The target was a PaaI family thioesterase from Bacteroidota, possibly one domain of a larger protein, and the binder was a nanobody. Residues are numbered sequentially along each chain.

Target: MQWLDPVLVKATEGQLTFAYTIRPEMTNPIGTLHGGVTAAIIDDAIGATMFSLGEPHFYTTLNNVIDYFAPAWPGQEVLAITSLIKRGRQIVHAQCEIRERNENKLLARGISNLMRTDRKKEINT

Starting design: QVQLVESGGGLVQAGGSLRLSCAASGFTLSTAHVAWYRQAPGKEREWVAAIGKSSGRTKYADSVKGRFTISRDNAKNTVYLQMNSLKPEDTAVYYCYVLSRRAYWGQGTQVTVSA

The predicted pose of the binder on its target:
């Protein structure tokens, strides 16, 4: 999602880290990072992680459960750090932590289950 | 097929400059996450620099800030790493990493910086 303006800063198999700068337009009425924007970051990062696995099939999100622990403020940089908890034949269980970059404070955590579809990826599209 | 070809490596004396290229075929780099990594002998592969998909926003590892510049030429479907003020500790194989609908690593280009 281009509006989020992610920058990929770490890549290993099954784990990606993206950096985001929190902008004023990403805030809720009280001036902190909107929970909906956090949810979009988590979903986008997990989706990119699924793409990085090289699986021939597309996966669809069954759920995305997010716990919010602390606020973030405009001007802060946050990291979205994904990992695979379990990679089954039909279901992948994934996690994404949102951490403030300077102090590594945990801001939010998402857990998702993704199901393999019959739809295959096209290599050149 | 998607191919990534790194080039521009070589032997250079400390203080010198090199420009690495990562040319893609089979898909468009402007819609992908692109990063440079390097791996020195006996060490783990480390992230060096990255450029955002559409914004062109860049980020660098602390060890290379101010010396290296990542850039993209969309007309040539190519990403560059300009490396200035090279040091012996920059000696490594440099890899282009591209993430779009799949992850791709290039084959690597050797950079050797002599004292």
């Amino acid at each position: 999602m281009q509006w989020l303006d992610p920058v990929l800063v770490k890549a290993t198999e099954g784990q990606l880290t993206f950096a985001y700068t929190i902008r004023p337009e990403m805030t809720n009425p009280i001036g902190t990072l909107h929970g909906g924007v956090t949810a979009a970051i988590i979903d986008d990062a997990i989706g990119a992680t699924m793409f990085s696995l090289g699986e021939p099939h597309f996966y669809t999100t069954l759920n995305n459960v997010i716990d919010y622990f602390a606020p973030a403020w405009p001007g802060q940089e946050v990291l979205a750090i994904t990992s695979l908890i379990k990679r089954g034949r039909q279901i992948v269980h994934a996690q994404c932590e949102i951490r403030e970059r300077n102090e590594n404070k945990l801001l939010a955590r998402g857990i998702s289950n993704l199901m393999r579809t019959d739809r295959k990826k096209e290599i050149n599209t | 097929q998607v191919q990534l070809v790194e080039s521009g490596g070589g032997l250079v004396q400390a203080g010198g400059s090199l420009r690495l290229s990562c040319a893609a075929s089979g898909f468009t780099l402007s819609t992908a996450h692109v990063a440079w990594y390097r791996q020195a002998p006996g060490k783990e592969r480390e992230w060096v620099a990255a450029i955002g998909k559409s914004s062109g926003r860049t980020k660098y590892a602390d060890s290379v800030k101010g010396r290296f510049t990542i850039s993209r030429d969309n007309a040539k479907n190519t990403v560059y790493l300009q490396m200035n003020s090279l040091k012996p500790e920059d000696t490594a194989v440099y890899y282009c990493y591209v993430l779009s609908r799949r992850a791709y690593w290039g084959q690597g280009t050797q950079v050797t910086v002599s004292a």

The nanobody sat along the target strand running from V7 to A11, contacting it through H33 in CDR1, framework residues Y37 and W47, R57 and K59 in CDR2, and Y97 in CDR3. Binder R57 and K59 formed salt bridges with target D5 and E77, respectively, while L99 and A103 rested on the target helix carrying A48, F51 and S52. All structures and binding outcomes here were computed, and none was measured.

## Mutant 1: R102W

The verdict on R102W was a predicted gain in binding. This CDR3 arginine had only grazed target F51, G54 and I123. Tryptophan packed against G54, E55, P56 and K121 and hydrogen-bonded to the E122 backbone, while binder V2 and R101 picked up target N124 and K121, respectively. The broad ring probably suited a surface formed by two loops. This became the working design.

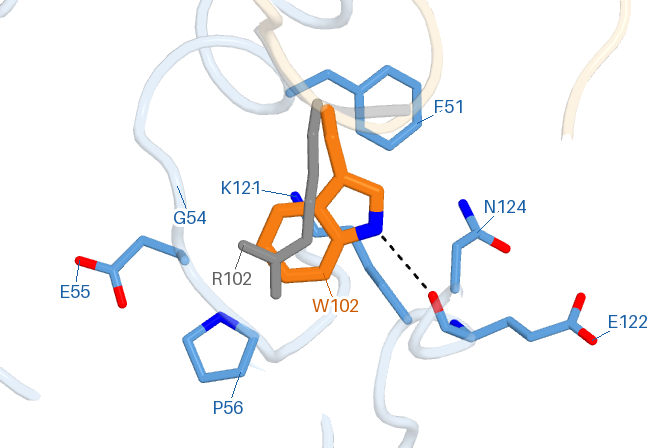
R102W near target G54, E55, P56, K121 and E122, with the old side chain gray, the new one orange and target residues blue. Each close-up shows one of several predicted models, with close polar atoms joined by dashes; the text counts only contacts that most of the models share.

## Mutant 2: K53I

Put simply, K53I left the modelled grip as it was. In CDR2, lysine had brushed target M1 and P6, and isoleucine brushed Q2 and P6. Neighboring S54 and S55 gained hydrogen bonds at target Q2 and D5, to no evident benefit. K53 stayed.

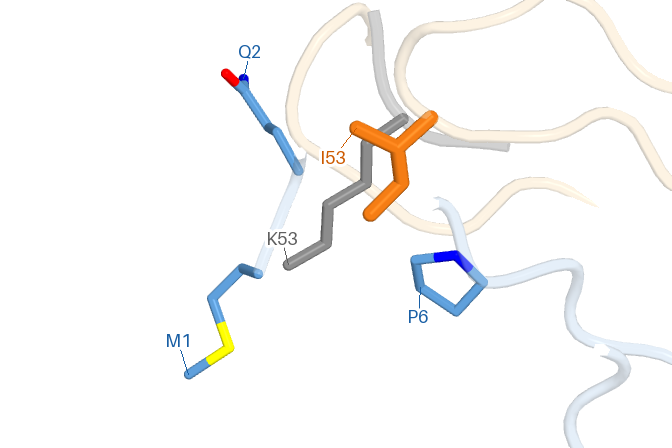
K53I near target M1, Q2 and P6.

## Mutant 3: I51V

On this prediction, I51V made essentially no difference. Both side chains at this CDR2 position barely reached target V7, so losing one carbon probably cost little. Binder W47 gained a hydrogen bond to the target L8 backbone, but the mutation was not kept.

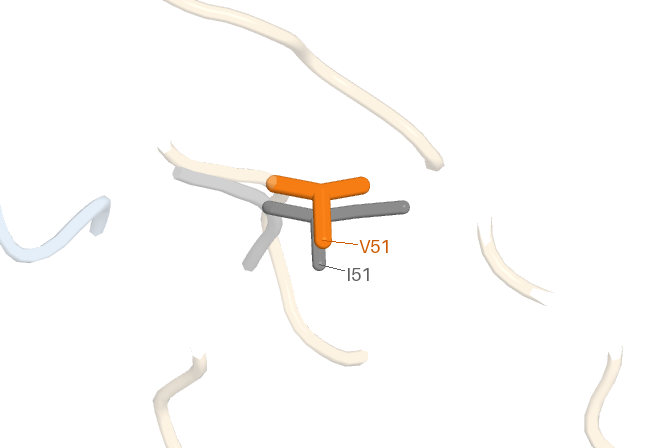
I51V, with no target residue close enough to draw.

## Mutant 4: G26Y/I51M

G26Y/I51M was predicted to be detrimental. Position 26 in CDR1 still only skimmed target N124, and position 51 target V7. Binder Y37 gained packing on target K10, while L99 lost A48. These small shifts did not explain the decline or assign it to either mutation. Both were dropped.

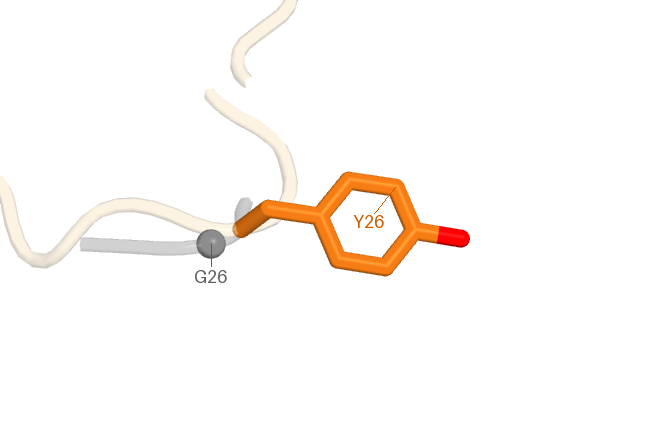
G26Y, with no target residue close enough to draw.

## Mutant 5: G52V

With G52V, the binder was expected to hold far less tightly. The CDR2 glycine had lain just beside target P6 and V7, and with valine no reliable binding arrangement emerged. A branched side chain may have crowded the target or strained the loop. Glycine stayed.

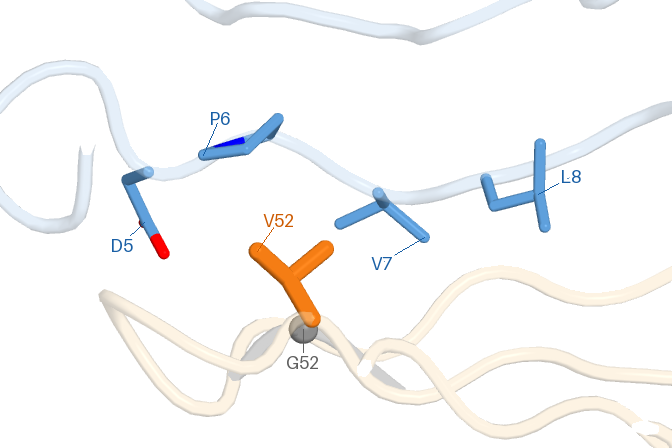
G52V laid onto the working design's pose, near target D5, P6, V7 and L8.

## Mutant 6: Y104E

Y104E weakened predicted binding. The CDR3 tyrosine had hydrogen-bonded to target N124, whereas glutamate found no lasting partner. Binder V2 also lost N124, and W102 lost G54 and E55, suggesting that the ring had helped support its neighbors. Y104 was retained.

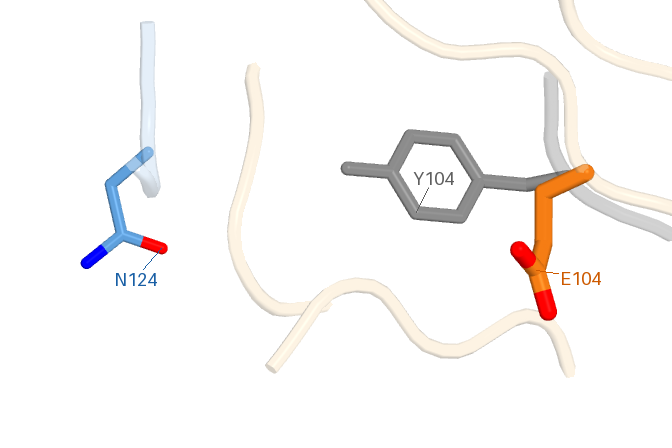
Y104E near target N124.

## Mutant 7: R101K

The computed effect of binder R101K was inconsequential. Lysine gave up the CDR3 arginine's packing on target F58 but kept the hydrogen bond to K121, which used the binder's backbone and so needed no particular side chain. The working design stood.

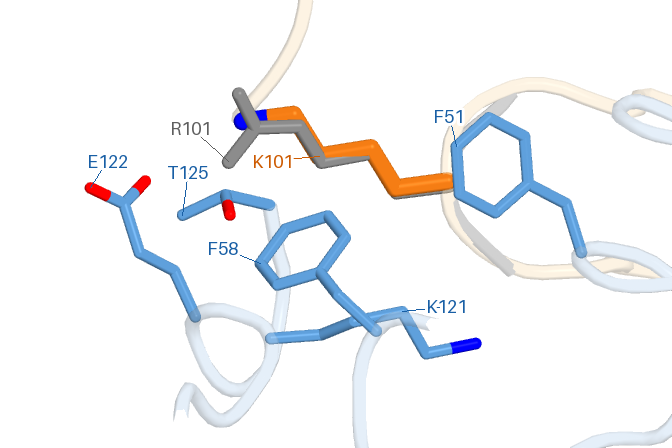
Binder R101K near target F51, F58 and K121.

## Mutant 8: K59M

K59M was modelled to stick about as well as before. Methionine kept the packing on target V7 and V9 and added A19. It lost the salt bridge to E77 but also removed a positive charge near target R101, effects that may have offset each other. Binder R101 slipped off target F58. K59 stayed.

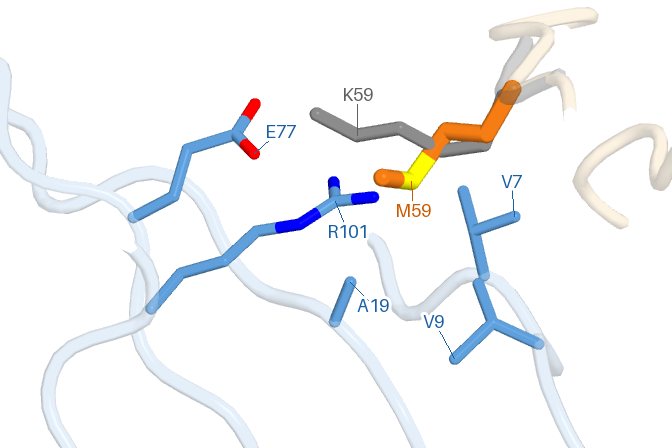
K59M near target V7, V9, A19, E77 and R101.

## Mutant 9: S54T

On this prediction, S54T left binding about level. The CDR2 serine's hydrogen bond to target Q2 gave way to packing on the same residue, apparently an even trade at the edge of the interface. It was not adopted.

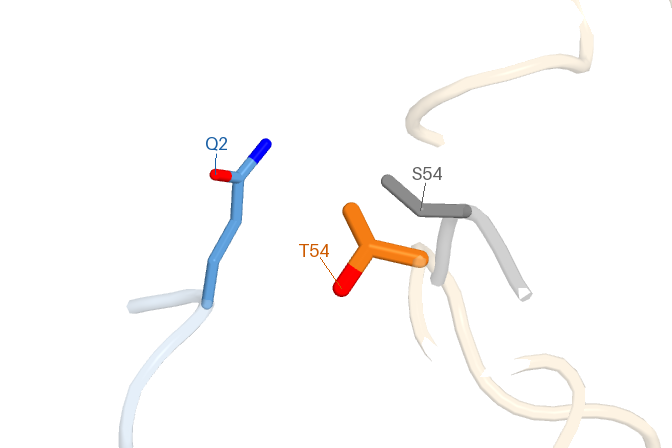
S54T near target Q2.

## Mutant 10: H33F/R101V

The verdict on H33F/R101V was a predicted loss. Phenylalanine covered the same target P6, L8 and F18 as histidine. Valine kept the backbone hydrogen bond to target K121 but missed F58, and binder L99 lost A48. R101K had shed F58 without penalty, so that loss alone was an unlikely cause. Neither mutation could be singled out, and neither was kept.

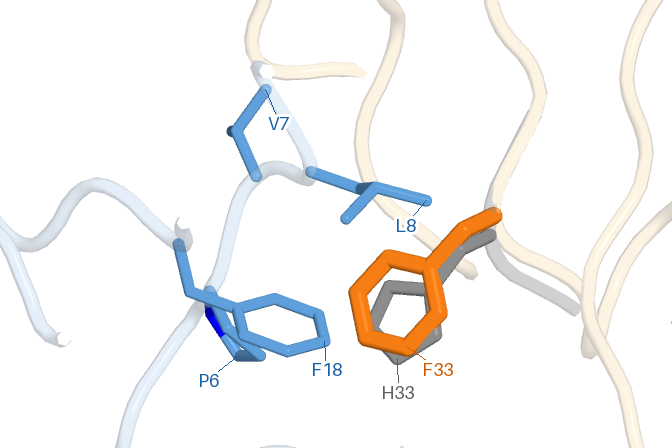
H33F near target P6, V7, L8 and F18.

## Mutant 11: G26R/Y104W

G26R/Y104W left the expected hold much the same. Arginine only grazed target N124, tryptophan made no persistent target contact, and binder L99 lost A48. Unlike in Y104E, the packing by V2 and W102 survived, hinting that a ring at 104 mattered more than its hydrogen bond, though G26R confounded the comparison. Both were set aside.

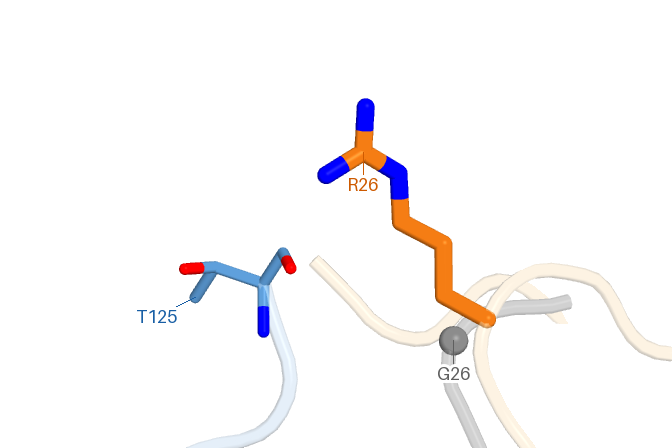
G26R near target T125.

## Mutant 12: Y97R

Y97R made predicted binding much weaker. Tyrosine had packed on target L8 and A11, but the mutant docked differently, with arginine touching and hydrogen-bonding to T21. That nonpolar patch probably could not accommodate a charge in place of the ring. Y97 stayed.

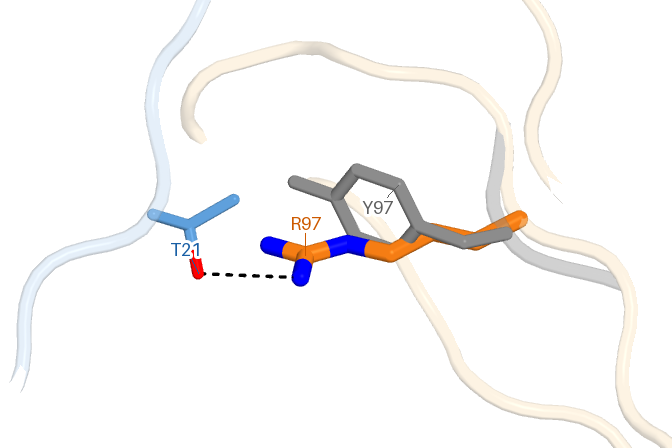
Y97R near target T21, with the earlier binder laid onto the mutant's pose.

## Mutant 13: S100R/R101F

S100R/R101F came out as beneficial in the prediction. Phenylalanine kept the F58 packing and K121 backbone bond and added target F51, bringing three aromatic rings together. Arginine at 100 brushed F51, as serine had, and also T125. The aromatic packing was a plausible explanation, but neither mutation was tested alone. Both entered the working design.

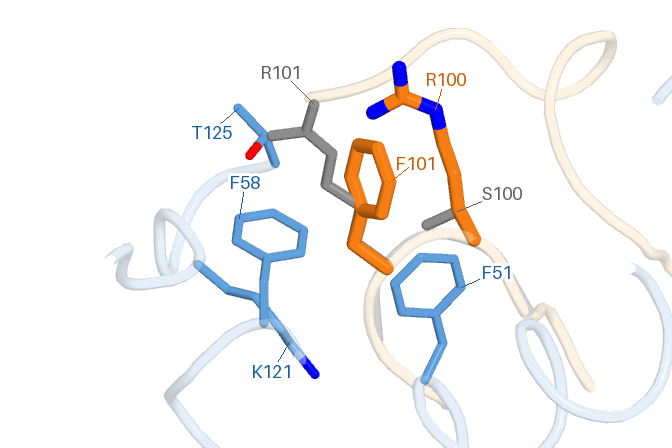
Binder S100R/R101F near target F51, F58, K121 and T125.

## Mutant 14: G52V

On the updated working design, G52V was predicted to bind far less tightly. Valine packed on target D5 and V7, and binder Y37 gained K10, but R57 lost both its V7 packing and its hydrogen bond to the A19 backbone. The added bulk seemed to dislodge a more useful neighbor. It was discarded again.

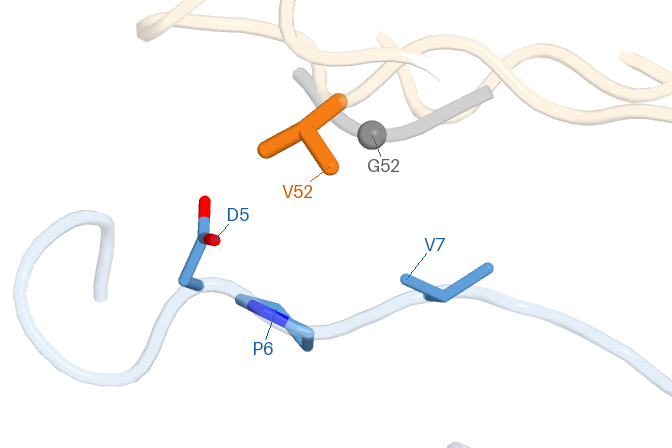
G52V near target D5, P6 and V7.

## Mutant 15: G26Y

G26Y alone strengthened predicted binding. Tyrosine barely met target N124, just as glycine had, but binder F27 now packed on N124 and T125, and F101 formed a backbone-to-backbone hydrogen bond with T125. The benefit therefore looked indirect, perhaps a repositioning of CDR1 against the target's tail. The contrast with mutant 4 could have reflected I51M there or the newer CDR3 here. G26Y joined the working design.

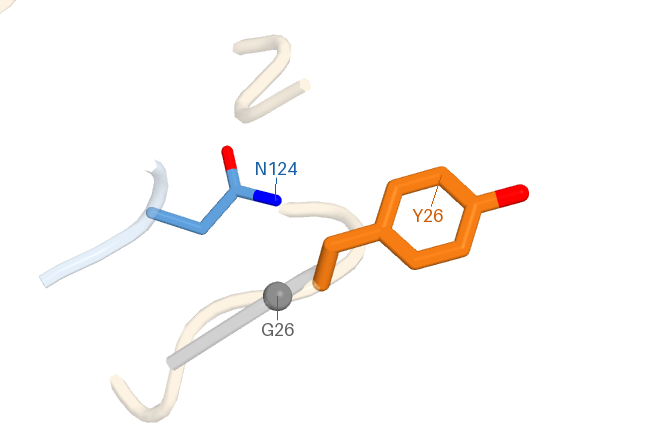
G26Y near target N124.

## Mutant 16: G52S/S54G

G52S/S54G proved inconsequential for computed binding. Serine at 52 hydrogen-bonded to target D5, while position 54 still only skimmed Q2. Binder L99 regained target A48, and F27 lost N124. A small polar residue apparently fitted where valine had not, at least alongside S54G. The pair was not kept.

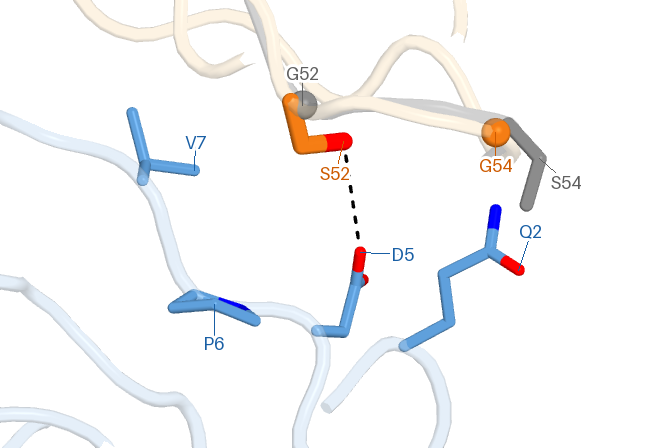
G52S/S54G near target Q2, D5, P6 and V7.

## Mutant 17: K59F

Put simply, K59F loosened the modelled grip. Phenylalanine kept target V7 and V9 and added packing on A19, E77 and R101, but gave up the salt bridge. Since methionine had lost that bridge harmlessly, the likelier problem was a rigid ring pressed against two charged residues. Lysine stayed.

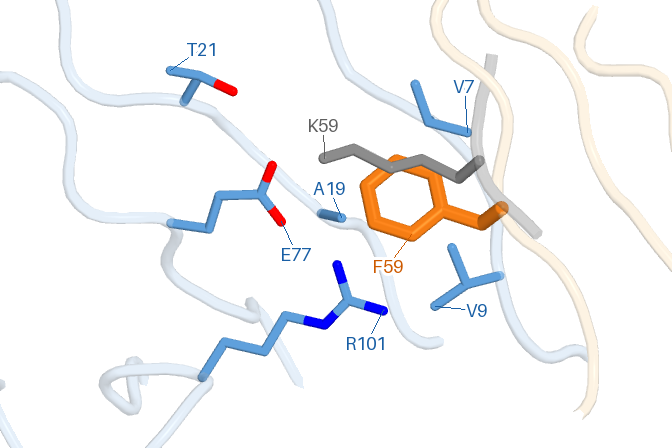
K59F near target V7, V9, A19, E77 and R101.

## Mutant 18: L99H

On this prediction, L99H made binding far weaker. Leucine had packed on target F51 and S52, and the histidine mutant could not be placed with confidence. A flat, polar ring probably fitted this largely nonpolar helix face poorly. L99 was retained.

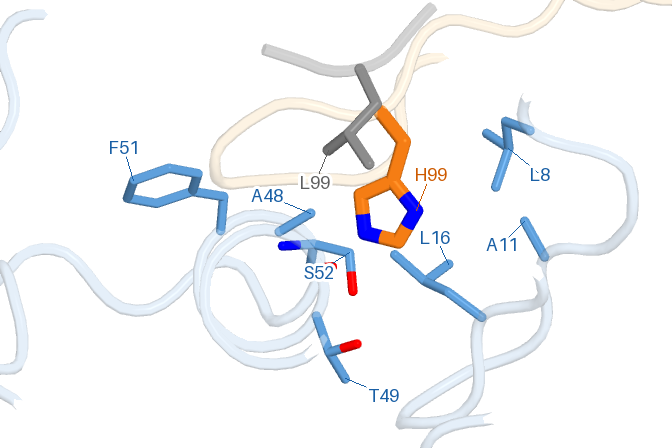
L99H laid onto the working design's pose, near target L8, L16, A48, F51 and S52.

## The final design

The best design was mutant 15, carrying G26Y/S100R/R101F/R102W. It was predicted to bind far better than the start, with a confidently modelled interface.

Final design: QVQLVESGGGLVQAGGSLRLSCAASYFTLSTAHVAWYRQAPGKEREWVAAIGKSSGRTKYADSVKGRFTISRDNAKNTVYLQMNSLKPEDTAVYYCYVLRFWAYWGQGTQVTVSA

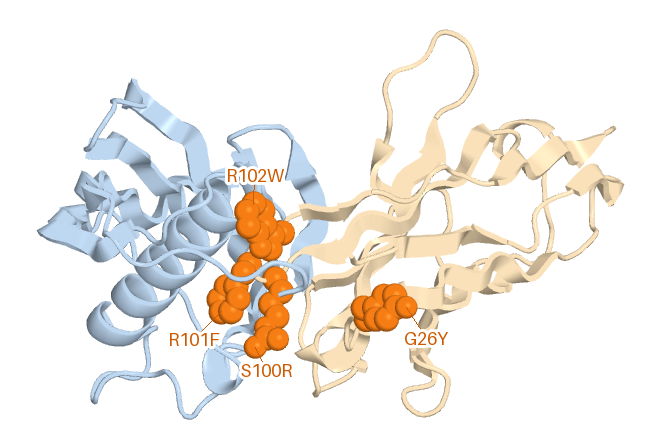
The final complex, with the target pale blue, the binder pale orange and side chains that differ from the start as orange spheres.

The predictions favored a binder that kept its hold on the target strand and helix while extending aromatic packing onto the nearby loops and tail. The core called for nonpolar contact: Y97 on target L8 and A11, and L99 on F51 and S52. Binder H33, Y37, W47 and R57 lined the strand and its surroundings, though none was mutated alone.

The clearest gain came from a large aromatic at 102, spanning target G54 to P56 and K121. F101, introduced with R100, met target F51 and F58, and Y26 appeared to help F27 reach N124 and T125. Position 104 seemed to prefer a ring, 52 a very small residue, and 59 a flexible chain such as lysine or methionine. The single substitutions at 51, 53 and 54 changed little.

The predictions disfavored arginine at 97, histidine at 99, valine at 52, glutamate at 104 and phenylalanine at 59. Extra contacts at a mutated position were no guarantee of improvement, particularly when a neighbor lost its own.